# Tuning a nanobody against a DUF3717 protein

The starting design is a nanobody that rests its three binding loops (CDRs) and part of its framework on a mostly helical face of its target, a DUF3717 domain-containing protein from Burkholderiales.

Target sequence: MADITLTELEAAINYWRSVSPAAGDEMKLCREASALSRPYALMIVEHASSVSLTALDDAARSAWEAYQRHRG

Starting nanobody: QVQLQESGGGLVQPGGSLRLSCAASGFTSALQVYSWVRQAPGEGREWVSAILIGAGDTYYADSVKGRFTIARDNVKNTLYLLMDSLKSDDTAVYYCARYSLNSPTGKIYYIWGQGTQVTVSS

Computed backbone of the complex, before any changes:
Amino acid sequence: MADITLTELEAAINYWRSVSPAAGDEMKLCREASALSRPYALMIVEHASSVSLTALDDAARSAWEAYQRHRG
Amino acid sequence: QVQLQESGGGLVQPGGSLRLSCAASGFTSALQVYSWVRQAPGEGREWVSAILIGAGDTYYADSVKGRFTIARDNVKNTLYLLMDSLKSDDTAVYYCARYSLNSPTGKIYYIWGQGTQVTVSS
Repeated sequence: MADITLTELEAAINYWRSVSPAAGDEMKLCREASALSRPYALMIVEHASSVSLTALDDAARSAWEAYQRHRG
Repeated sequence: QVQLQESGGGLVQPGGSLRLSCAASGFTSALQVYSWVRQAPGEGREWVSAILIGAGDTYYADSVKGRFTIARDNVKNTLYLLMDSLKSDDTAVYYCARYSLNSPTGKIYYIWGQGTQVTVSS
């Protein structure tokens, strides 16, 4: 069971930013990127290096798993 | 080098309000994380609020939820902490912090300002 590293989470956020850019707001994140941004921001302020897949909420887990399917 | 300067601290009575400001060099990336961190005498630093620039979503430690609000002004390049319903336990030096991720190593780096004193006393 692999944990998700902070850098992998950042890559997932950037994937969703590229495929679902927010229209009309230059700094707004789409729903999937927003869902992933919470664990990312909390890991940053708490100085955590990884998070388990089971610790993600449903929206974040779905966004992560869809990103993983894209990677192949 | 990015420099952060905090201001707006002072002495207030319990139940009072303050607005802290943090002059930053600019908000240039959707993945920049800024936070307010405080340190009471004899204690370690404790994050109290954070914002991820691109999401605009805000995060709060349980100890301050409902009382503190983090906000930003992109025109002035300024981060704010609005503090309401202040309690003596909120007495601390408050720092503004900016975080950077070194993607190859996964190491998190941060810089702090010099801090601003908040004292809540009757």

Numbering runs sequentially along each chain, without an antibody scheme. In CDR3, Tyr99, Leu101, Ser103, Ile108 and Tyr110 cover the target's Leu6, Thr7, Glu10, Ile44, Val45 and His47. CDR2 lies along the target helix from Ser37 to Ala41 and reaches Leu29 in a target loop. CDR1 meets target Glu10 and Ile44, while framework Trp47 leans on target Leu42 and Val45.

Every structure and binding effect here is computed, not measured. Each step mutates the parent sequence, meaning the best design so far.

## 1. What does tyrosine do at position 101?

L101Y leaves predicted binding about the same. Like leucine, this CDR3 tyrosine sits against the target's Leu6, Thr7 and Glu10, and it adds a hydrogen bond to Thr7. That bond may only repay the cost of taking polar groups out of water. The parent sequence keeps leucine.

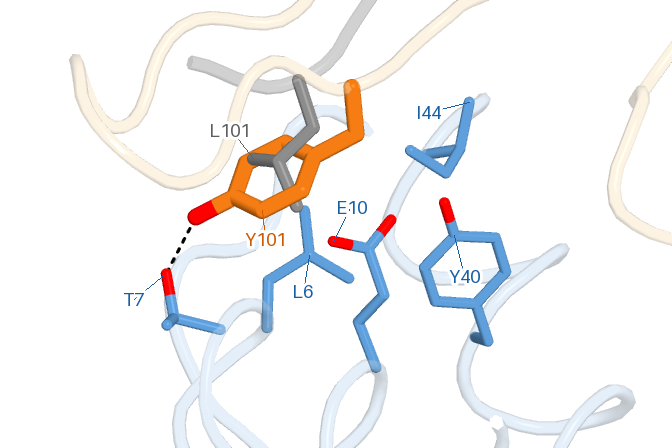
L101Y, with the old side chain gray, the new one orange, and target residues including Leu6, Thr7 and Glu10 blue. Throughout, dashed lines are the polar contacts of just the one model drawn; a bond that most other predictions lack is treated as absent in the text.

## 2. How does a positive charge fare at position 31?

With L31R, the modelled interaction gets weaker, so leucine stays. The CDR1 arginine preserves leucine's contact with target Glu10 and forms a salt bridge to it, but also comes close to target Arg17. Repulsion between the two positive charges probably outweighs the new pairing.

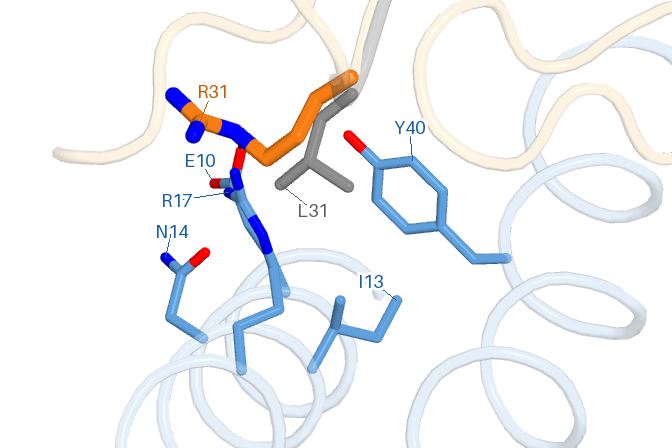
L31R beside target Glu10, Ile13, Asn14 and Arg17.

## 3. What if Asp57 becomes alanine?

D57A ranks about level with the parent sequence and is not kept. This CDR2 aspartate only grazes the target's Ser34 and Ser37, and alanine makes no lasting contact, so there seems to be little to lose in this pose.

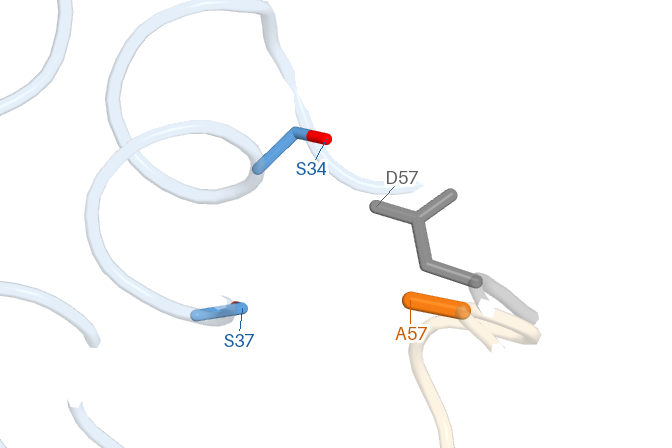
D57A near target Ser34 and Ser37.

## 4. What do smaller residues do at positions 29 and 101?

Together, S29G and L101V make little difference to predicted binding. In CDR1, position 29 brushes target Met27 either way. Valine at 101 holds on to target Leu6 and trades Thr7 and Glu10 for Ile44, possibly an even exchange. Neither mutation is carried forward.

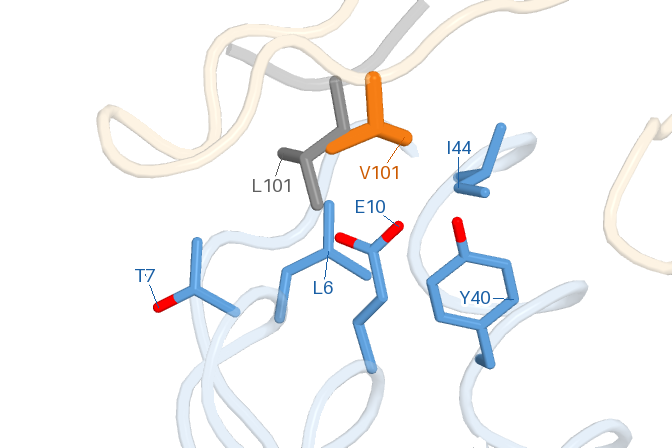
L101V among target Leu6, Thr7, Glu10 and Ile44.

## 5. How does CDR2 respond to tyrosine and asparagine?

The pair L52Y and D57N underperforms in silico and is dropped. Tyr52 adds target Leu29 to leucine's contacts with Ser37, Tyr40 and Ala41, and Asn57 turns a glancing contact with target Ser37 into a hydrogen bond. However, the binder's Ile108 loses target Ile44. The bulky ring may shift the nanobody, though the two mutations cannot be judged separately.

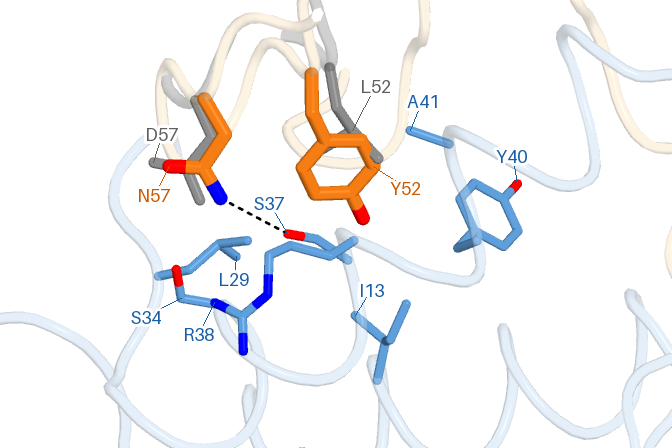
L52Y and D57N with target Leu29, Ser37, Tyr40 and Ala41.

## 6. What comes of a larger ring at position 99?

Y99W leaves the modelled interaction essentially unchanged. In CDR3, tryptophan covers the target's Ile44 and Val45 as tyrosine does, and extends to His47. The extra aromatic surface appears to add little, and tyrosine stays.

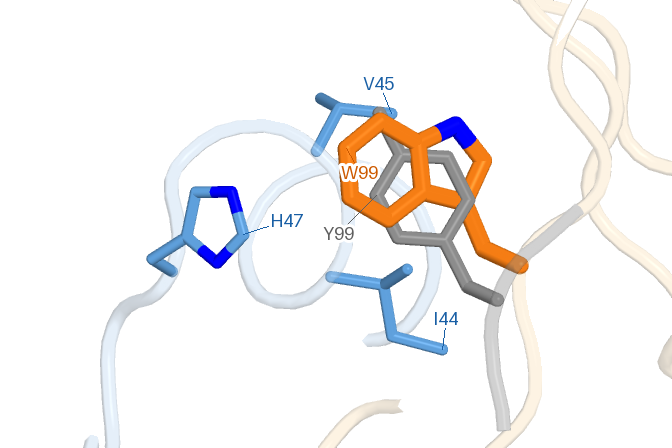
Y99W against target Ile44, Val45 and His47.

## 7. Does branching matter at position 108?

I108L ranks about the same and is set aside. Isoleucine in this CDR3 position spans the target's Leu6 and Ile44, whereas leucine reaches only Ile44. The binder's Trp47 also loses target Leu42, suggesting that neither lost contact is decisive here.

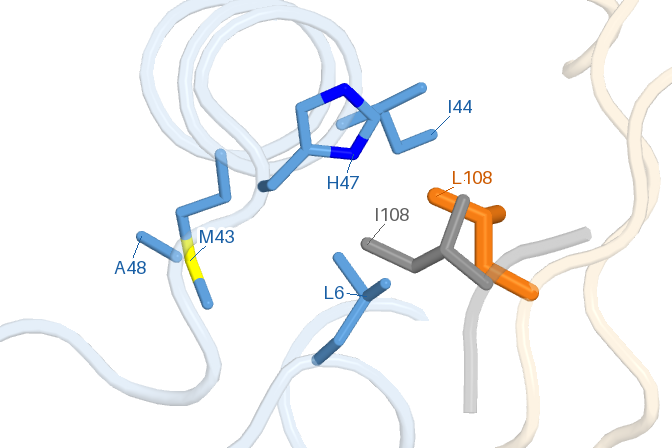
I108L near target Leu6, Ile44 and His47.

## 8. What if that leucine comes with an acid in CDR1?

Combining S29D with I108L gives no clear change in predicted binding. Where serine skimmed target Met27, Asp29 forms a salt bridge with target Arg17. Leu108 again misses target Leu6, and the binder's Leu31, Trp47 and Leu52 lose target Glu10, Leu42 and Tyr40, respectively. The charge pair and looser packing may cancel out. The parent sequence stands.

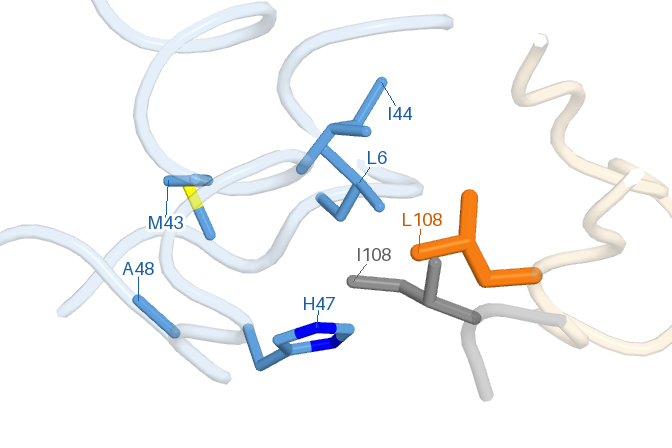
I108L from the paired mutations, with target Leu6, Ile44 and His47.

## 9. What happens when positions 99 and 101 change together?

With Y99I and L101F, predicted binding is stronger, and this becomes the parent sequence. Ile99 retains target Ile44 but gives up Val45. Phe101 keeps leucine's contacts with target Leu6, Thr7 and Glu10 and adds Tyr40.

Elsewhere, the binder's Leu31 gains target Leu29 and its Asp57 forms a salt bridge with target Arg38, while its Trp47 loses target Leu42. Moving aromatic bulk along CDR3 may seat the whole nanobody better, but neither mutation can take the credit alone.

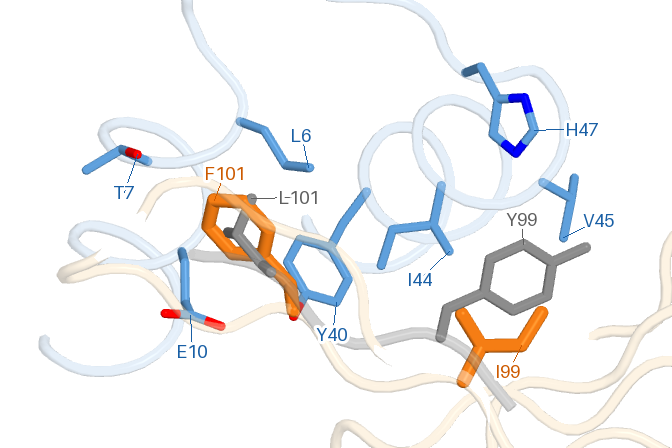
Y99I and L101F with target Leu6, Thr7, Glu10, Tyr40 and Ile44.

## 10. How does added bulk play out at positions 30 and 54?

The design carrying A30M and G54A ranks lower and is discarded. In CDR1, Ala30 nestles against target Met27 and Leu29, whereas methionine merely grazes Arg17. In CDR2, Gly54 shares a backbone hydrogen bond with target Leu29, which alanine replaces with faint contacts along that loop.

Other contacts reshuffle, with the binder's Asp57 trading its salt bridge to target Arg38 for a hydrogen bond to Ser34. The larger residues probably hinder a close approach to the target loop.

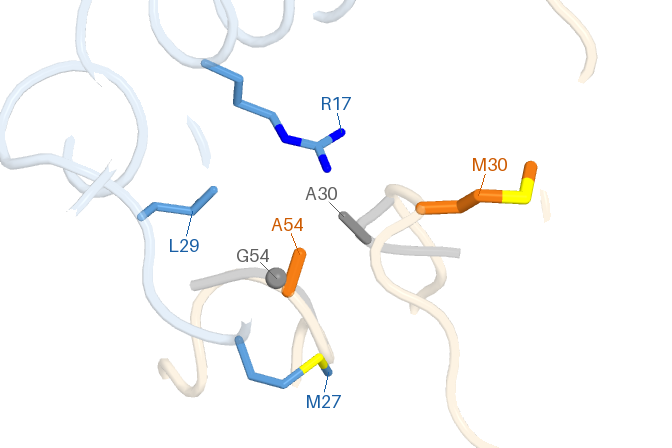
A30M and G54A near target Arg17, Met27 and Leu29, with the old binder laid onto the new pose.

## 11. What do methionine and proline do in CDR1?

F27M with A30P weakens the modelled interaction, and neither is kept. Binder position 27 hardly engages the target's Met27 before or after. Pro30 keeps alanine's contacts with target Met27 and Leu29 and adds Arg17. Despite some gains elsewhere, target Leu29 loses both its contact with binder Leu31 and its backbone bond to binder Gly54, which may explain the decline.

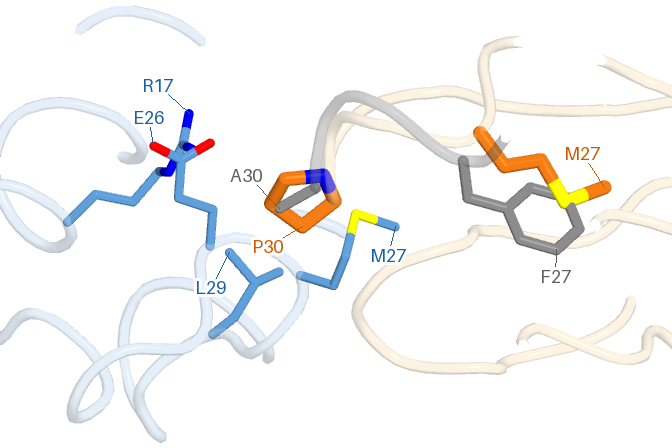
F27M and A30P beside target Arg17, Glu26, Met27 and Leu29.

## 12. How does isoleucine compare with leucine at position 52?

L52I outperforms the parent sequence in silico and is carried forward. Isoleucine stays against the target's Ser37 and Tyr40 but releases Ala41, while its CDR2 neighbour Ile53 gains target Met27. Branching closer to the backbone may settle CDR2 in a shape that allows this hydrophobic contact.

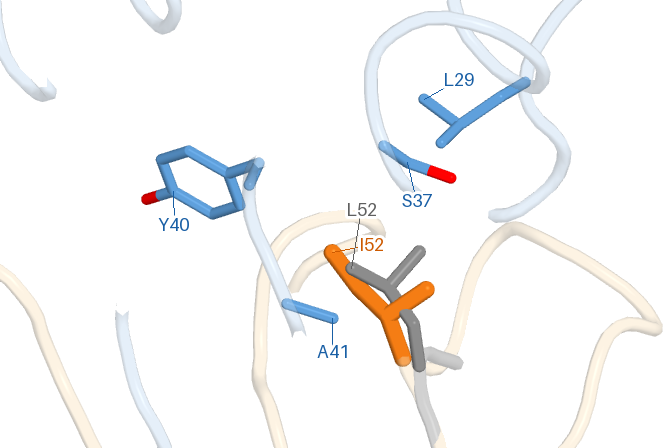
L52I among target Leu29, Ser37, Tyr40 and Ala41.

## 13. What if Tyr34 becomes methionine?

Predicted binding is weaker with Y34M, so tyrosine remains. Neither residue at this CDR1 position makes sustained contact with the target, yet the binder's Ile53 loses target Met27. The effect is presumably indirect, with tyrosine helping to support the binding loops.

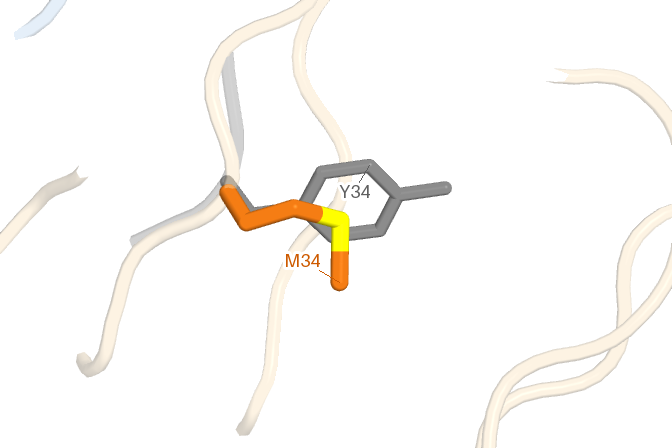
Y34M, with no target residue close enough to be drawn.

## 14. Does the hydroxyl of Tyr110 matter?

Y110F ranks lower and is not adopted. The CDR3 ring still lies against target His47, but without the hydroxyl it loses the hydrogen bond that tyrosine makes there. Although CDR2 gains contacts with target Ala41 and Ser34, it loses Met27 and the Arg38 salt bridge. The hydroxyl may therefore help anchor the wider pose.

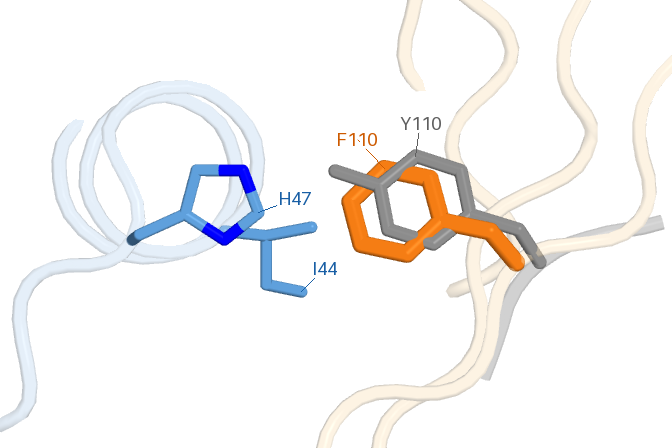
Y110F beside target Ile44 and His47.

## 15. How does valine fare at position 35?

S35V makes the modelled interaction weaker, and serine stays. Both residues, at the end of CDR1, only skim target Val45. CDR2 again gains target Ala41 and Ser34 while its Ile53 loses target Met27. The local contacts don't explain the result, though that shift might.

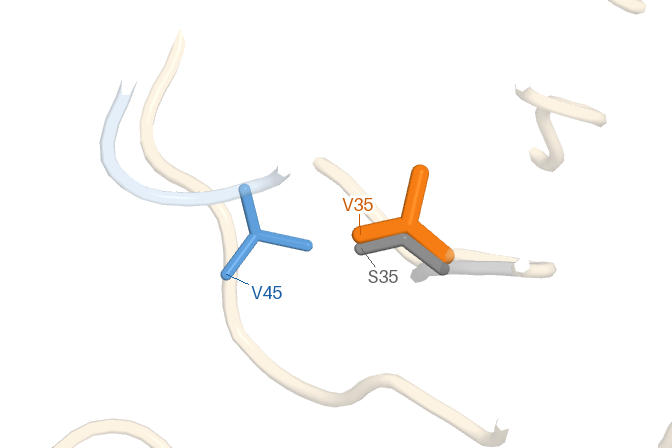
S35V near target Val45.

## 16. What does alanine at position 54 do on its own?

With G54A alone, predicted binding is far weaker, so glycine is retained. Alanine presses against the target's Lys28 and Leu29, but the backbone hydrogen bond to Leu29 disappears, as does binder Ala30's contact with that residue. Glycine's small size and backbone freedom probably let the two main chains meet.

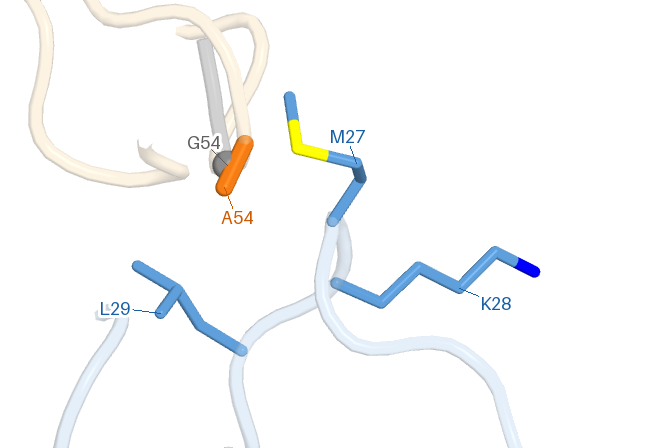
G54A against target Met27, Lys28 and Leu29.

## 17. What if Ile53 is one carbon shorter?

I53V ranks far lower and is rejected. Isoleucine reaches target Met27, whereas valine has no stable target contact, and binder Ile52 regaining target Ala41 does not compensate. The extra carbon seems to supply the reach needed to meet the hydrophobic methionine.

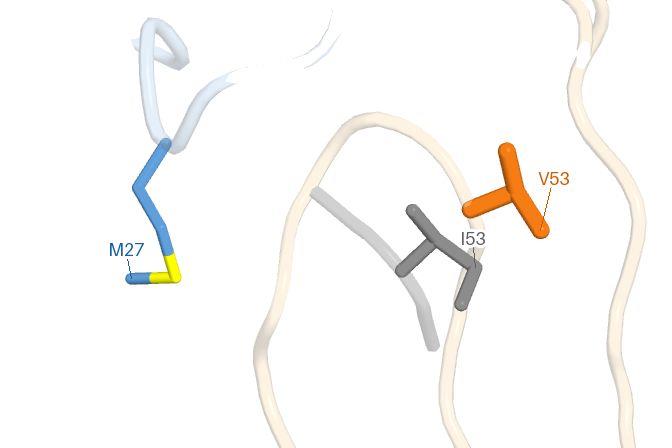
I53V beside target Met27.

## 18. How does histidine compare with phenylalanine at position 101?

F101H underperforms in silico, leaving the parent sequence in place. Histidine still touches target Leu6 and Thr7, and hydrogen-bonds to Glu10 where phenylalanine rested against it. Among other shifts, the binder's Ile108 loses target Ile44. A smaller, more polar ring may fill this site less well, and as in step 1, a new hydrogen bond brings no net gain.

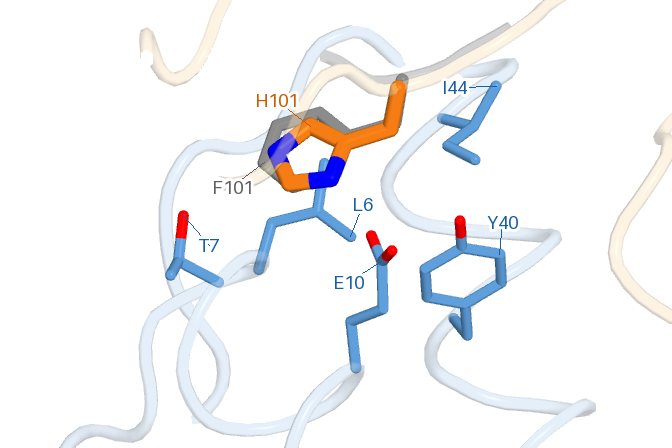
F101H among target Leu6, Thr7, Glu10 and Ile44.

## What does this target want from a binder?

The best design comes from step 12 and carries L52I, Y99I and L101F. It ranks far higher than the start, and its interface is predicted with moderate confidence.

Final nanobody: QVQLQESGGGLVQPGGSLRLSCAASGFTSALQVYSWVRQAPGEGREWVSAIIIGAGDTYYADSVKGRFTIARDNVKNTLYLLMDSLKSDDTAVYYCARISFNSPTGKIYYIWGQGTQVTVSS

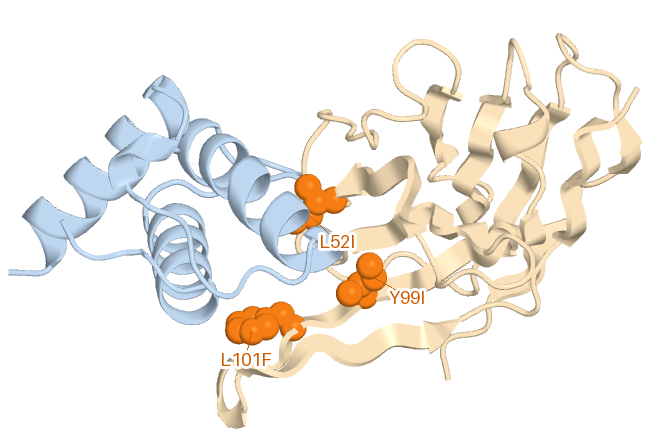
The final complex, with the target pale blue, the binder pale orange and the side chains changed by L52I, Y99I and L101F as orange spheres.

At the target's Met27 to Leu29 loop, the predictions favor a close fit: glycine at binder position 54 for the backbone bond, isoleucine at 53 to reach the methionine, and probably a small alanine at 30.

On the target helices, they favor mostly hydrophobic side chains. The binder's Ile52 meets target Ser37 and Tyr40, while its Ile99 and Phe101, introduced as a pair, join Ile108 over target Leu6 and Ile44. Binder Trp47 and Tyr59 add aromatic contacts, though neither was varied. Two polar links complete the fit, from binder Tyr110 to target His47 and from binder Asp57 to target Arg38.

The predictions argue against arginine at binder position 31, near target Arg17, and against enlarging 54, shortening 53, placing histidine at 101 or removing the hydroxyl at 110. They also favor keeping the binder's Tyr34 and Ser35, which seem to matter despite having little or no contact with the target.